Substitutions in a minibinder against a bacterial YkuD domain protein

The target is a bacterial YkuD domain-containing protein, and the sequence used may represent just one domain of it.

Target sequence: MALRKIELTVGGTEVGRAKTWSYPSDDGKHYSIPTYNLEVRGTDARRATVTKTFEVIRFGVHRKTPAESTRVVGLADHQRYVIRGWLPDYSVHSAASPEMGAWHVFDNYLIHDGPDDPHNEAYATAGCIEICGGPAGFDRFNDLLITLSGSMKTTRGEKLHELGRAGTMSITYLRAGRPPLVEWRG

Starting design, a helical minibinder of 66 residues: MTKIQKLVLRGLEKLAEKYPEYRIALRKDMQVVKYFDVEDLYNMIKRRHEDFPDLKDVLEELKKEM

Backbone model:
Amino acid sequence: MALRKIELTVGGTEVGRAKTWSYPSDDGKHYSIPTYNLEVRGTDARRATVTKTFEVIRFGVHRKTPAESTRVVGLADHQRYVIRGWLPDYSVHSAASPEMGAWHVFDNYLIHDGPDDPHNEAYATAGCIEICGGPAGFDRFNDLLITLSGSMKTTRGEKLHELGRAGTMSITYLRAGRPPLVEWRG
Amino acid sequence: MTKIQKLVLRGLEKLAEKYPEYRIALRKDMQVVKYFDVEDLYNMIKRRHEDFPDLKDVLEELKKEM
């Protein structure tokens, strides 16, 4: 039986702010970047529509080398991708985070866990989607996806693997104005 | 891991040794290699090659597998 479709939508309207730093070349400053809503939409087993939202980081602050300027990076245009896989052992490489896994969107763009509190913890990203709320927030996100998928697999790991390969989950980035580079003031 | 996955991983490891300031970013790439098929590896390496010509030989090997 095919898995149910799940639609992820990353909004283009700022809903909060996150603290970050320049990546991969740290210039010694912290920056403020906007956060956005990610809407998860699917159907339950009774075919009723389910919609839930998560706060996410979609832009990052990039400095390629010490000689180059710092700039905001990430996907600003309207784009849609089908999720290509689940990477069970992924850990956020720019922070001390447990192996929470990640969803593969395209190329090197992922969806993974983000900071516990975006105001108090700096994560560095080059444009991946980070689910705010730390490992617990990412667990809630993944649990919802499993439920909406309708997977009949036995273990959580098997369900995530199946969903990642099924081709039934997509992500749409709504157009956002590319945010200006803003230093974090505290 | 497959032969092509091992080739990509070795190329990224060498790159991280040569450019220590990129080690954090390249660790991300290295983490995903074992999950990526040839097409995903090609797209990732093609993008990195734009910034790191050192990856030319790896990219050419990936093209052969396509």
């Amino acid at each position: 039986m095919a898995l149910r479709k799940i639609e992820l939508t990353v909004g283009g309207t700022e809903v909060g702010r996150a603290k970050t730093w320049s990546y991969p070349s740290d210039d010694g400053k912290h920056y403020s970047i906007p956060t956005y809503n990610l809407e998860v939409r699917g159907t339950d087993a009774r075919r009723a529509t389910v919609t839930k939202t998560f706060e996410v980081i979609r832009f990052g602050v990039h400095r390629k080398t010490p000689a180059e300027s710092t700039r905001v990076v990430g996907l600003a245009d309207h784009q849609r991708y089908v999720i290509r896989g689940w990477l069970p052992d992924y850990s956020v490489h720019s922070a001390a985070s447990p192996e929470m896994g990640a969803w593969h969107v395209f190329d090197n763009y992922l969806i993974h866990d983000g900071p516990d509190d975006p105001h108090n913890e700096a994560y560095a990203t080059a444009g991946c989607i980070e689910i705010c709320g730390g490992p617990a927030g990412f667990d809630r996100f993944n649990d919802l996806l499993i439920t909406l998928s309708g997977s009949m697999k036995t273990t959580r790991g098997e369900k995530l693997h199946e969903l990642g390969r099924a081709g039934t989950m997509s992500i749409t980035y709504l157009r956002a104005g590319r945010p200006p580079l803003v230093e974090w003031r505290g | 891991m497959t032969k092509i996955q091992k080739l990509v991983l070795r190329g990224l490891e060498k790159l991280a040794e040569k450019y220590p300031e990129y080690r954090i970013a390249l660790r991300k790439d290295m983490q995903v290699v074992k999950y990526f098929d040839v097409e995903d590896l090609y797209n990732m390496i093609k993008r990195r090659h734009e910034d790191f010509p050192d990856l030319k030989d790896v990219l050419e090997e990936l093209k052969k597998e396509m």

The site on the target combines strand residues, including Arg84, Leu87, His104 and Leu110, with loops bearing Tyr23 to Ser25, Lys64 to Pro66, Pro88 to Ser91, His93, Asp107 and Asn108. Every structure and binding outcome here is a computed prediction, with no affinity measurement behind it.

Each variant makes substitutions in the reference, meaning the best binder so far, and is compared with it. The first reference is the starting design, which has no reliable placement on the target, so its contacts are unknown.

1. Q31L and Y35T replace an amide and an aromatic ring in the binder's second helix. How is the thermodynamic favourability of binding affected? Prediction: It goes down. The variant cannot be placed reliably either, and the effects of the two substitutions cannot be separated.

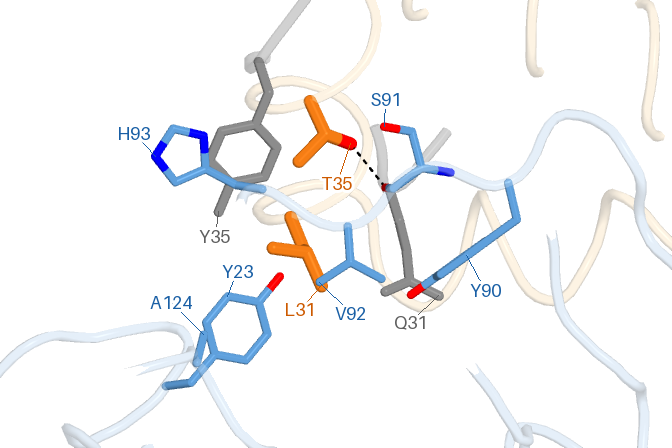
Q31L and Y35T, with the old binder laid onto the new pose, old side chains in gray, new ones in orange, and target residues including Tyr23, Tyr90 and His93 in blue. Each close-up shows one of several predicted models, with close polar atoms joined by dashes; a bond that most other predictions lack is treated as absent in the text.

2. K34G removes a positive side chain from the second helix, and Y35L makes its neighbour aliphatic. Is the pair an upgrade? Prediction: No, a downgrade. No dependable contacts explain this, although glycine may destabilize the helix.

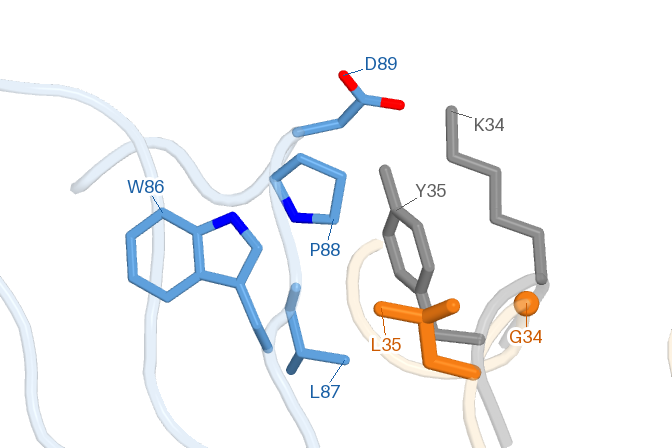
K34G and Y35L, with target Trp86, Leu87, Pro88 and Asp89.

3. D29N removes a negative charge from the second helix while preserving side-chain size. What is its impact on binding strength? Prediction: Binding strength is essentially unaffected. The pose remains uncertain, and the substitution is not kept.

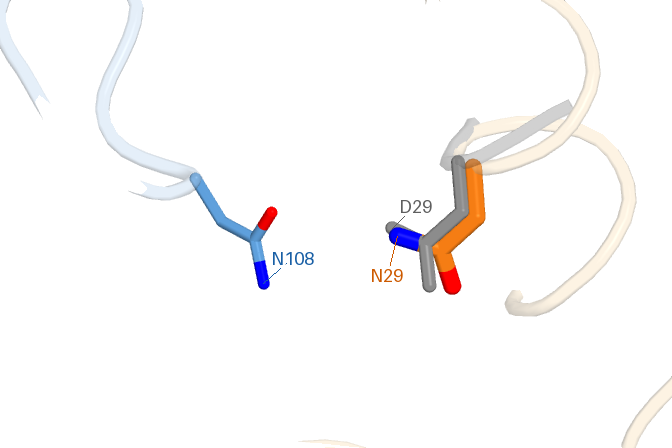
D29N, with target Asn108.

4. E21M, in the loop before the second helix, and K34I, within that helix, exchange charged side chains for hydrophobic ones. Could they weaken the interaction with the target? Prediction: Yes, they likely weaken it. Without a trustworthy pose, the cause stays open.

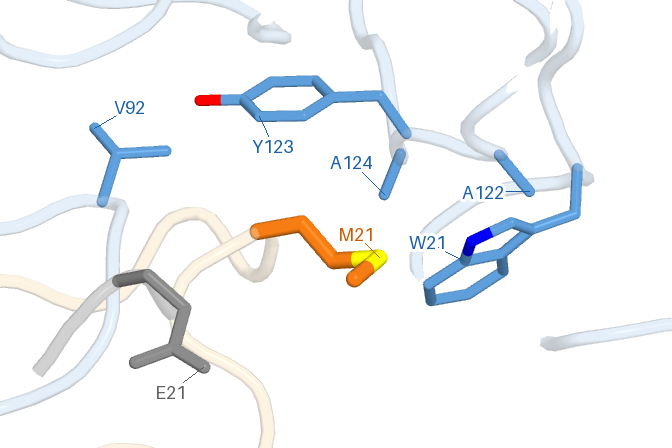
E21M, with the old binder overlaid on the new pose and target Trp21, Val92 and Tyr123 shown.

5. Y22H puts a smaller, more polar ring in the same binder loop. How does the favourability of binding respond? Prediction: It is about the same. The binder still finds no definite position, and the reference is unchanged.

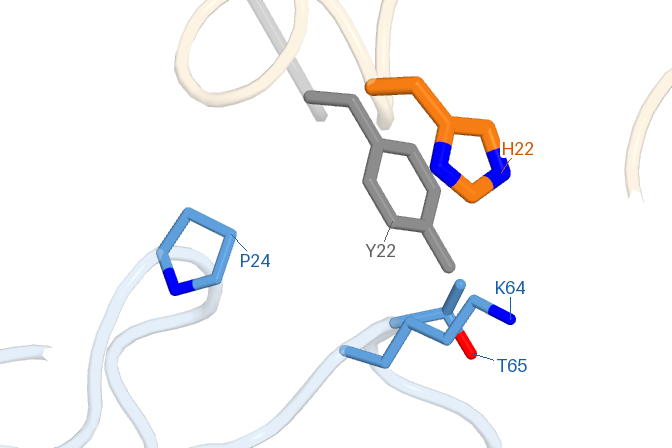
Y22H, with target Pro24, Lys64 and Thr65.

6. I24W places a large aromatic group early in the second helix. Is it an upgrade? Prediction: No, more of a sidegrade. This variant does have a defined pose, with binder Trp24 resting against target Tyr23 and His93. Those plausible ring contacts bring no clear overall gain, so the substitution is left behind.

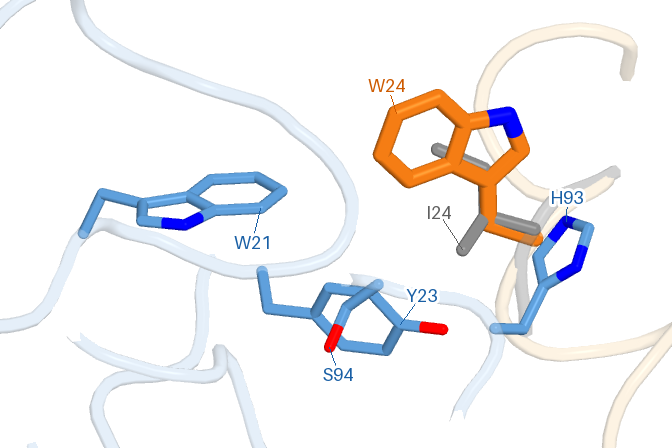
I24W, with target Trp21, Tyr23, His93 and Ser94.

7. I24T makes that position smaller and more polar, while F36L removes a ring from the loop after the second helix. What is the impact on binding strength? Prediction: Binding strength decreases. Loss of hydrophobic surface is a possible cause, but the placement is too uncertain to confirm it.

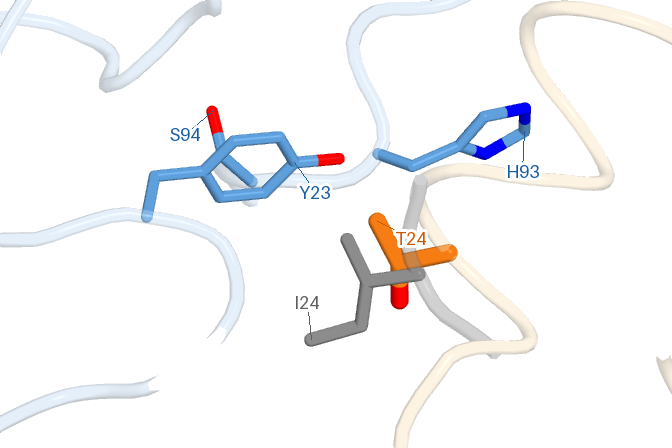
I24T, with target Tyr23, His93 and Ser94.

8. Y35V alone replaces a tyrosine in the second helix with a small, branched residue. Could it weaken the interaction? Prediction: Yes, it likely does. Although no contacts can be assigned, this single substitution suggests that binder Tyr35 offers something valine lacks, perhaps its ring or its hydroxyl.

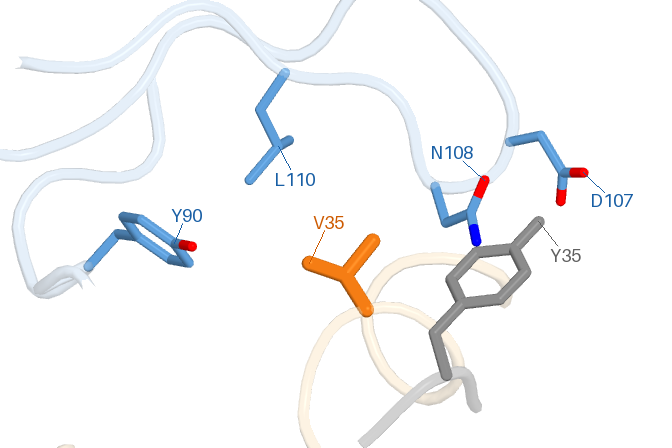
Y35V, with the old binder overlaid on the new pose and target Tyr90, Asp107, Asn108 and Leu110 shown.

9. A25Y adds bulk to the second helix, and D51G removes a carboxylate from the third. How is the favourability of binding affected? Prediction: It goes down. Crowding by tyrosine or loosening of the helix by glycine could contribute, but there is no reliable pose to judge from.

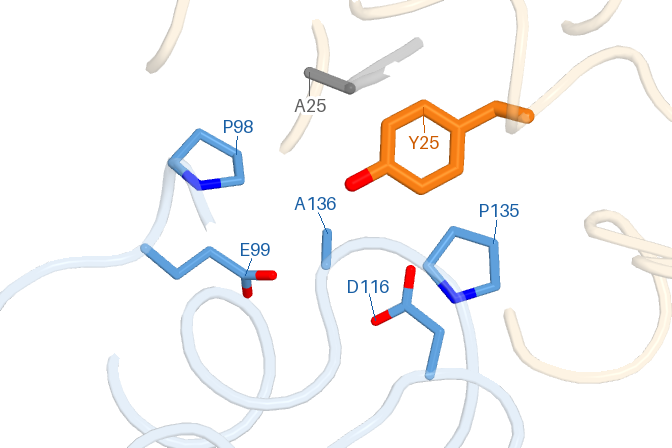
A25Y, with the old binder overlaid on the new pose and target Pro98, Glu99 and Asp116 shown.

10. K34E reverses a charge in the second helix, and N43A removes an amide from the third. Is this an upgrade? Prediction: No, a downgrade. The contacts remain unresolved. Every variant lacking binder Lys34 has fared worse, which hints that the lysine is useful, though each carries a second substitution.

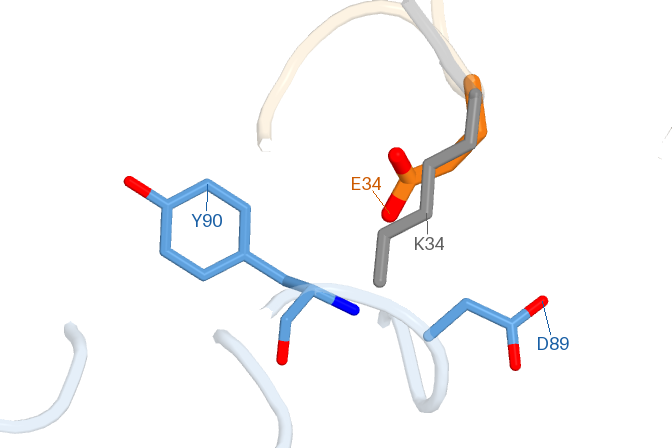
K34E, with the old binder overlaid on the new pose and target Asp89 and Tyr90 shown.

11. Y35W and F36Y enlarge two aromatic side chains where the second helix runs into a loop. What happens to binding strength? Prediction: It decreases. Again there is no settled pose to explain why, but simply keeping both positions aromatic appears insufficient.

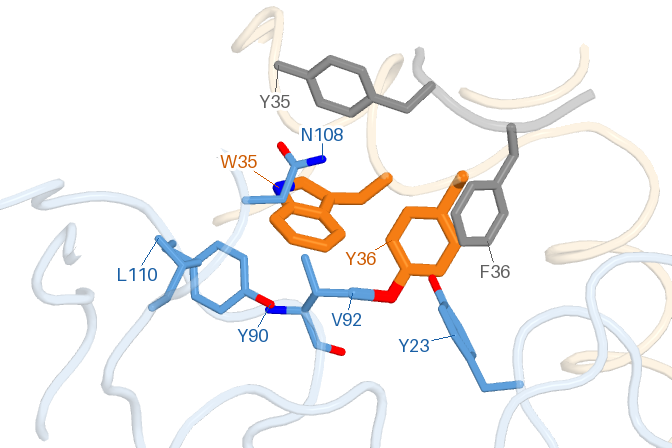
Y35W and F36Y, with the old binder overlaid on the new pose and target Tyr23, Tyr90 and Leu110 shown.

12. The reference is still the starting design. K28D reverses a charge in its second helix, and R48L replaces a positive residue in the third with a hydrophobic one. Could they weaken the interaction? Prediction: Unlikely; they should strengthen it. The binder now adopts a defined pose in which its Asp28 hydrogen-bonds to target Tyr23, while its Leu48 makes no lasting target contact. The new bond may help, as may the reduced positive charge, but neither substitution is tested alone. Both pass into the new reference.

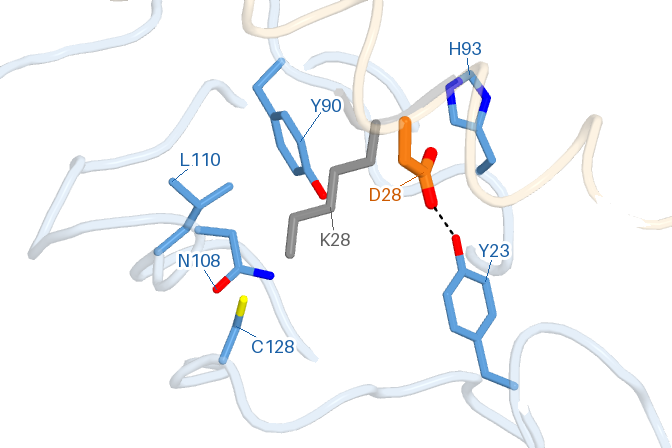
K28D, with target Tyr23, Tyr90, His93 and Asn108.

13. D28W replaces the aspartate that hydrogen-bonds to target Tyr23 with a bulky indole. How is the thermodynamic favourability of binding affected? Prediction: It is largely unaffected. Binder Trp28 instead lies against target Tyr90 and hydrogen-bonds to it, which may compensate for the lost bond. A negative charge therefore seems unnecessary here. The reference keeps Asp28.

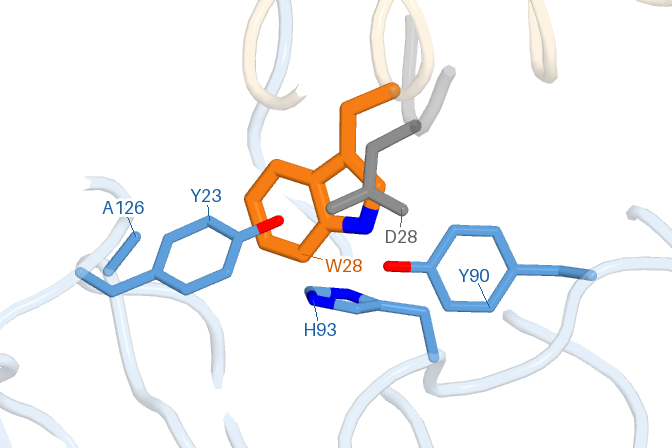
D28W, with target Tyr23, Tyr90, His93 and Ala126.

14. V32M lengthens a side chain in the second helix that touches target Leu87 and Tyr90. Is it an upgrade? Prediction: Yes, a large upgrade. Binder Met32 keeps contact with target Leu87 and reaches target Asn108 and Leu110. Its longer, flexible side chain probably fills this largely hydrophobic patch better, and methionine also suits a helix better than valine does. This variant becomes the reference.

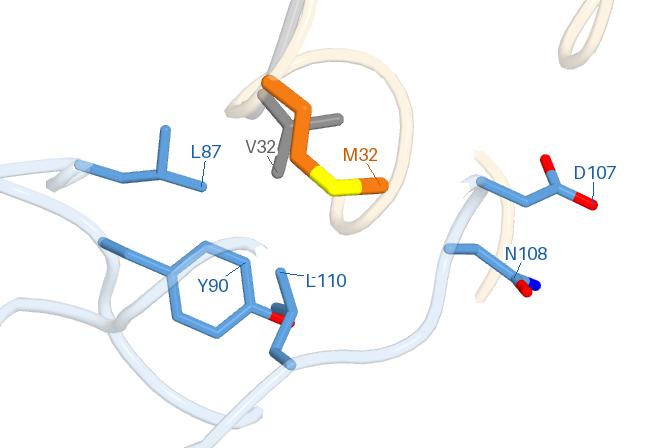
V32M, with target Leu87, Tyr90, Asn108 and Leu110.

15. A25R and D28R put two arginines in the second helix. In the current reference, binder Ala25 touches target Pro24, and binder Asp28 hydrogen-bonds to target Tyr23 and His93. What is the impact on binding strength? Prediction: Binding strength decreases sharply. Binder Arg25 finds no stable partner, while binder Arg28 hydrogen-bonds to target Tyr90 and the backbone of target Asn108. These bonds apparently cannot offset losing the original contacts or accommodating two long, positive side chains. Either substitution could be the main cause.

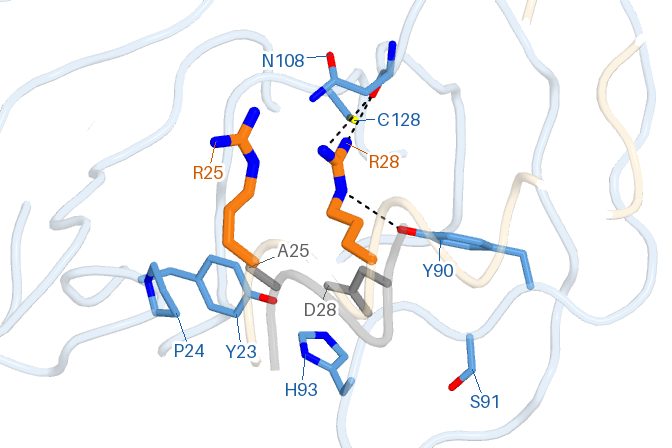
A25R and D28R, with target Tyr23, Pro24, Tyr90, His93 and Asn108.

16. A25V enlarges the alanine beside target Pro24, and M44I replaces a third-helix methionine that only grazes target Asp107. Could they weaken the interaction? Prediction: Yes, they likely weaken it greatly. Binder Val25 still meets target Pro24, and binder Ile44 sits against target Asp107 and Asn108. Elsewhere, binder Asp29 gains a hydrogen bond to target Asn108, and binder Phe36 reaches target Asp107. However, binder Arg47 loses its packing against target Asn108, and binder Asp40 comes close to the similarly charged target Asp107. The branched replacements may shift the interface enough that repulsion and poorer fit outweigh the added contacts.

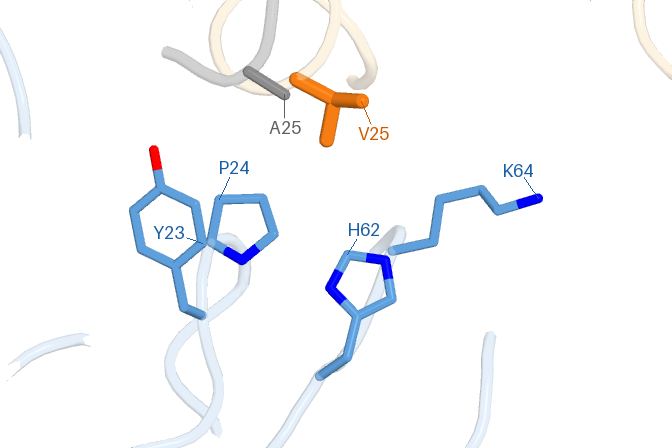
A25V, with target Tyr23, Pro24, His62 and Lys64.

17. I24H replaces the isoleucine lying against target Tyr23, and D37E lengthens a loop aspartate that forms a salt bridge with target Arg84. How is the favourability of binding affected? Prediction: It goes down steeply. Binder His24 has no persistent target contact, and binder Glu37 loses the bridge and merely brushes target Arg165. Either loss could account for the result. Preserving a charge need not preserve a salt bridge, which also depends on reach and geometry.

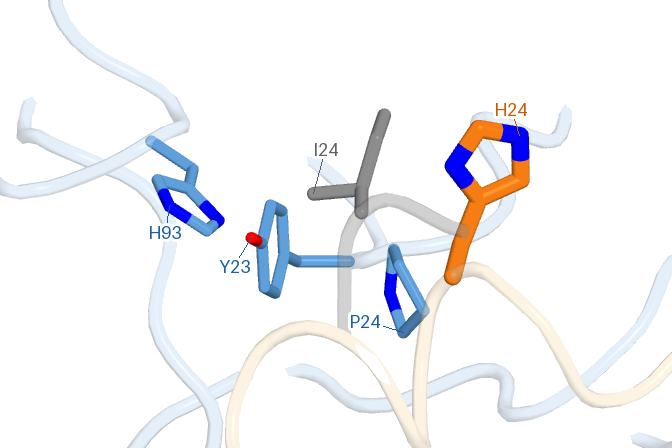
I24H, with target Tyr23, Pro24 and His93.

18. K3E reverses a charge in the first helix, and E21F puts an aromatic ring in the following loop. Neither original residue touches the target consistently. Is the pair an upgrade? Prediction: Yes, an upgrade. Binder Glu3 also lacks a regular partner, but binder Phe21 settles against target Thr65 and Pro66. Nearby, binder Tyr22 trades target Thr65 for Pro24, binder Ile24 gains target His93, and binder Ala25 gains target Tyr23. Broader packing around the phenylalanine is a plausible explanation, although a contribution from K3E cannot be excluded. Both substitutions are kept.

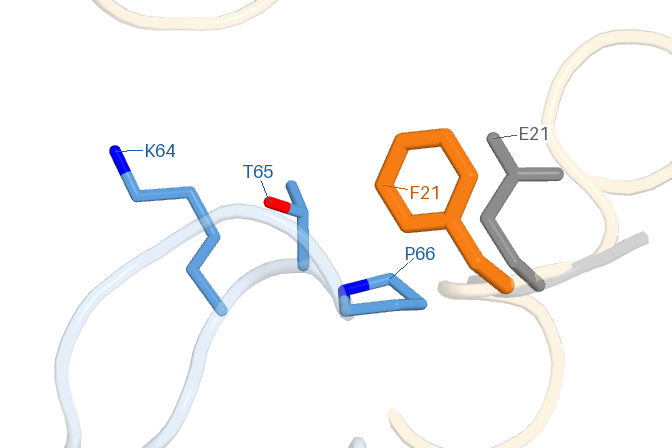
E21F, with target Lys64, Thr65 and Pro66.

The best design overall carries K3E, E21F, K28D, V32M and R48L. It has a confidently modelled interface and is predicted to bind far better than the starting design.

Final sequence: MTEIQKLVLRGLEKLAEKYPFYRIALRDDMQMVKYFDVEDLYNMIKRLHEDFPDLKDVLEELKKEM

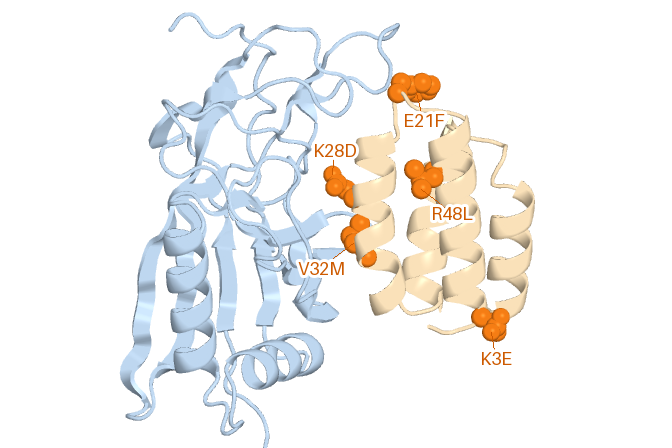
The whole final complex, with the target in pale blue, the binder in pale orange and side chains that differ from the start as orange spheres.

Against this target, the predictions favour a binder whose second helix supplies a hydrophobic centre. The clearest preference is for a long, flexible methionine at position 32, which in the final model touches target Leu87, Tyr90, Asn108 and Leu110. Tyrosine is favoured at 35, where it lies against target Leu87 and Pro88 and hydrogen-bonds to target Asp89. Binder Gln31 meets target Tyr90 and bonds to the backbone of target Ser91, while binder Phe36 rests on target His104.

Toward the other end of that helix, the models favour aromatic loop residues at binder positions 21 and 22, against target Pro24 and Lys64 to Pro66. A hydrophobic residue at binder position 24 meets target Tyr23 and His93, and a small one at 25 fits beside target Tyr23 and Pro24. Binder position 28 accepts aspartate or tryptophan, each hydrogen-bonding to a target tyrosine.

Complementary charges complete the predicted interface. Binder Lys34 pairs with target Asp89, binder Asp37 and Asp40 with target Arg84, binder Arg47 with target Asp107, and binder Asp51 with target Lys64.

The predictions argue against replacing binder Tyr35. With less certainty, because the evidence comes from paired substitutions, they also discourage enlarging binder Ala25, putting threonine or histidine at 24, placing a positive residue at 28, branching the side chain at 44, or disturbing the salt bridges, even by exchanging aspartate for glutamate.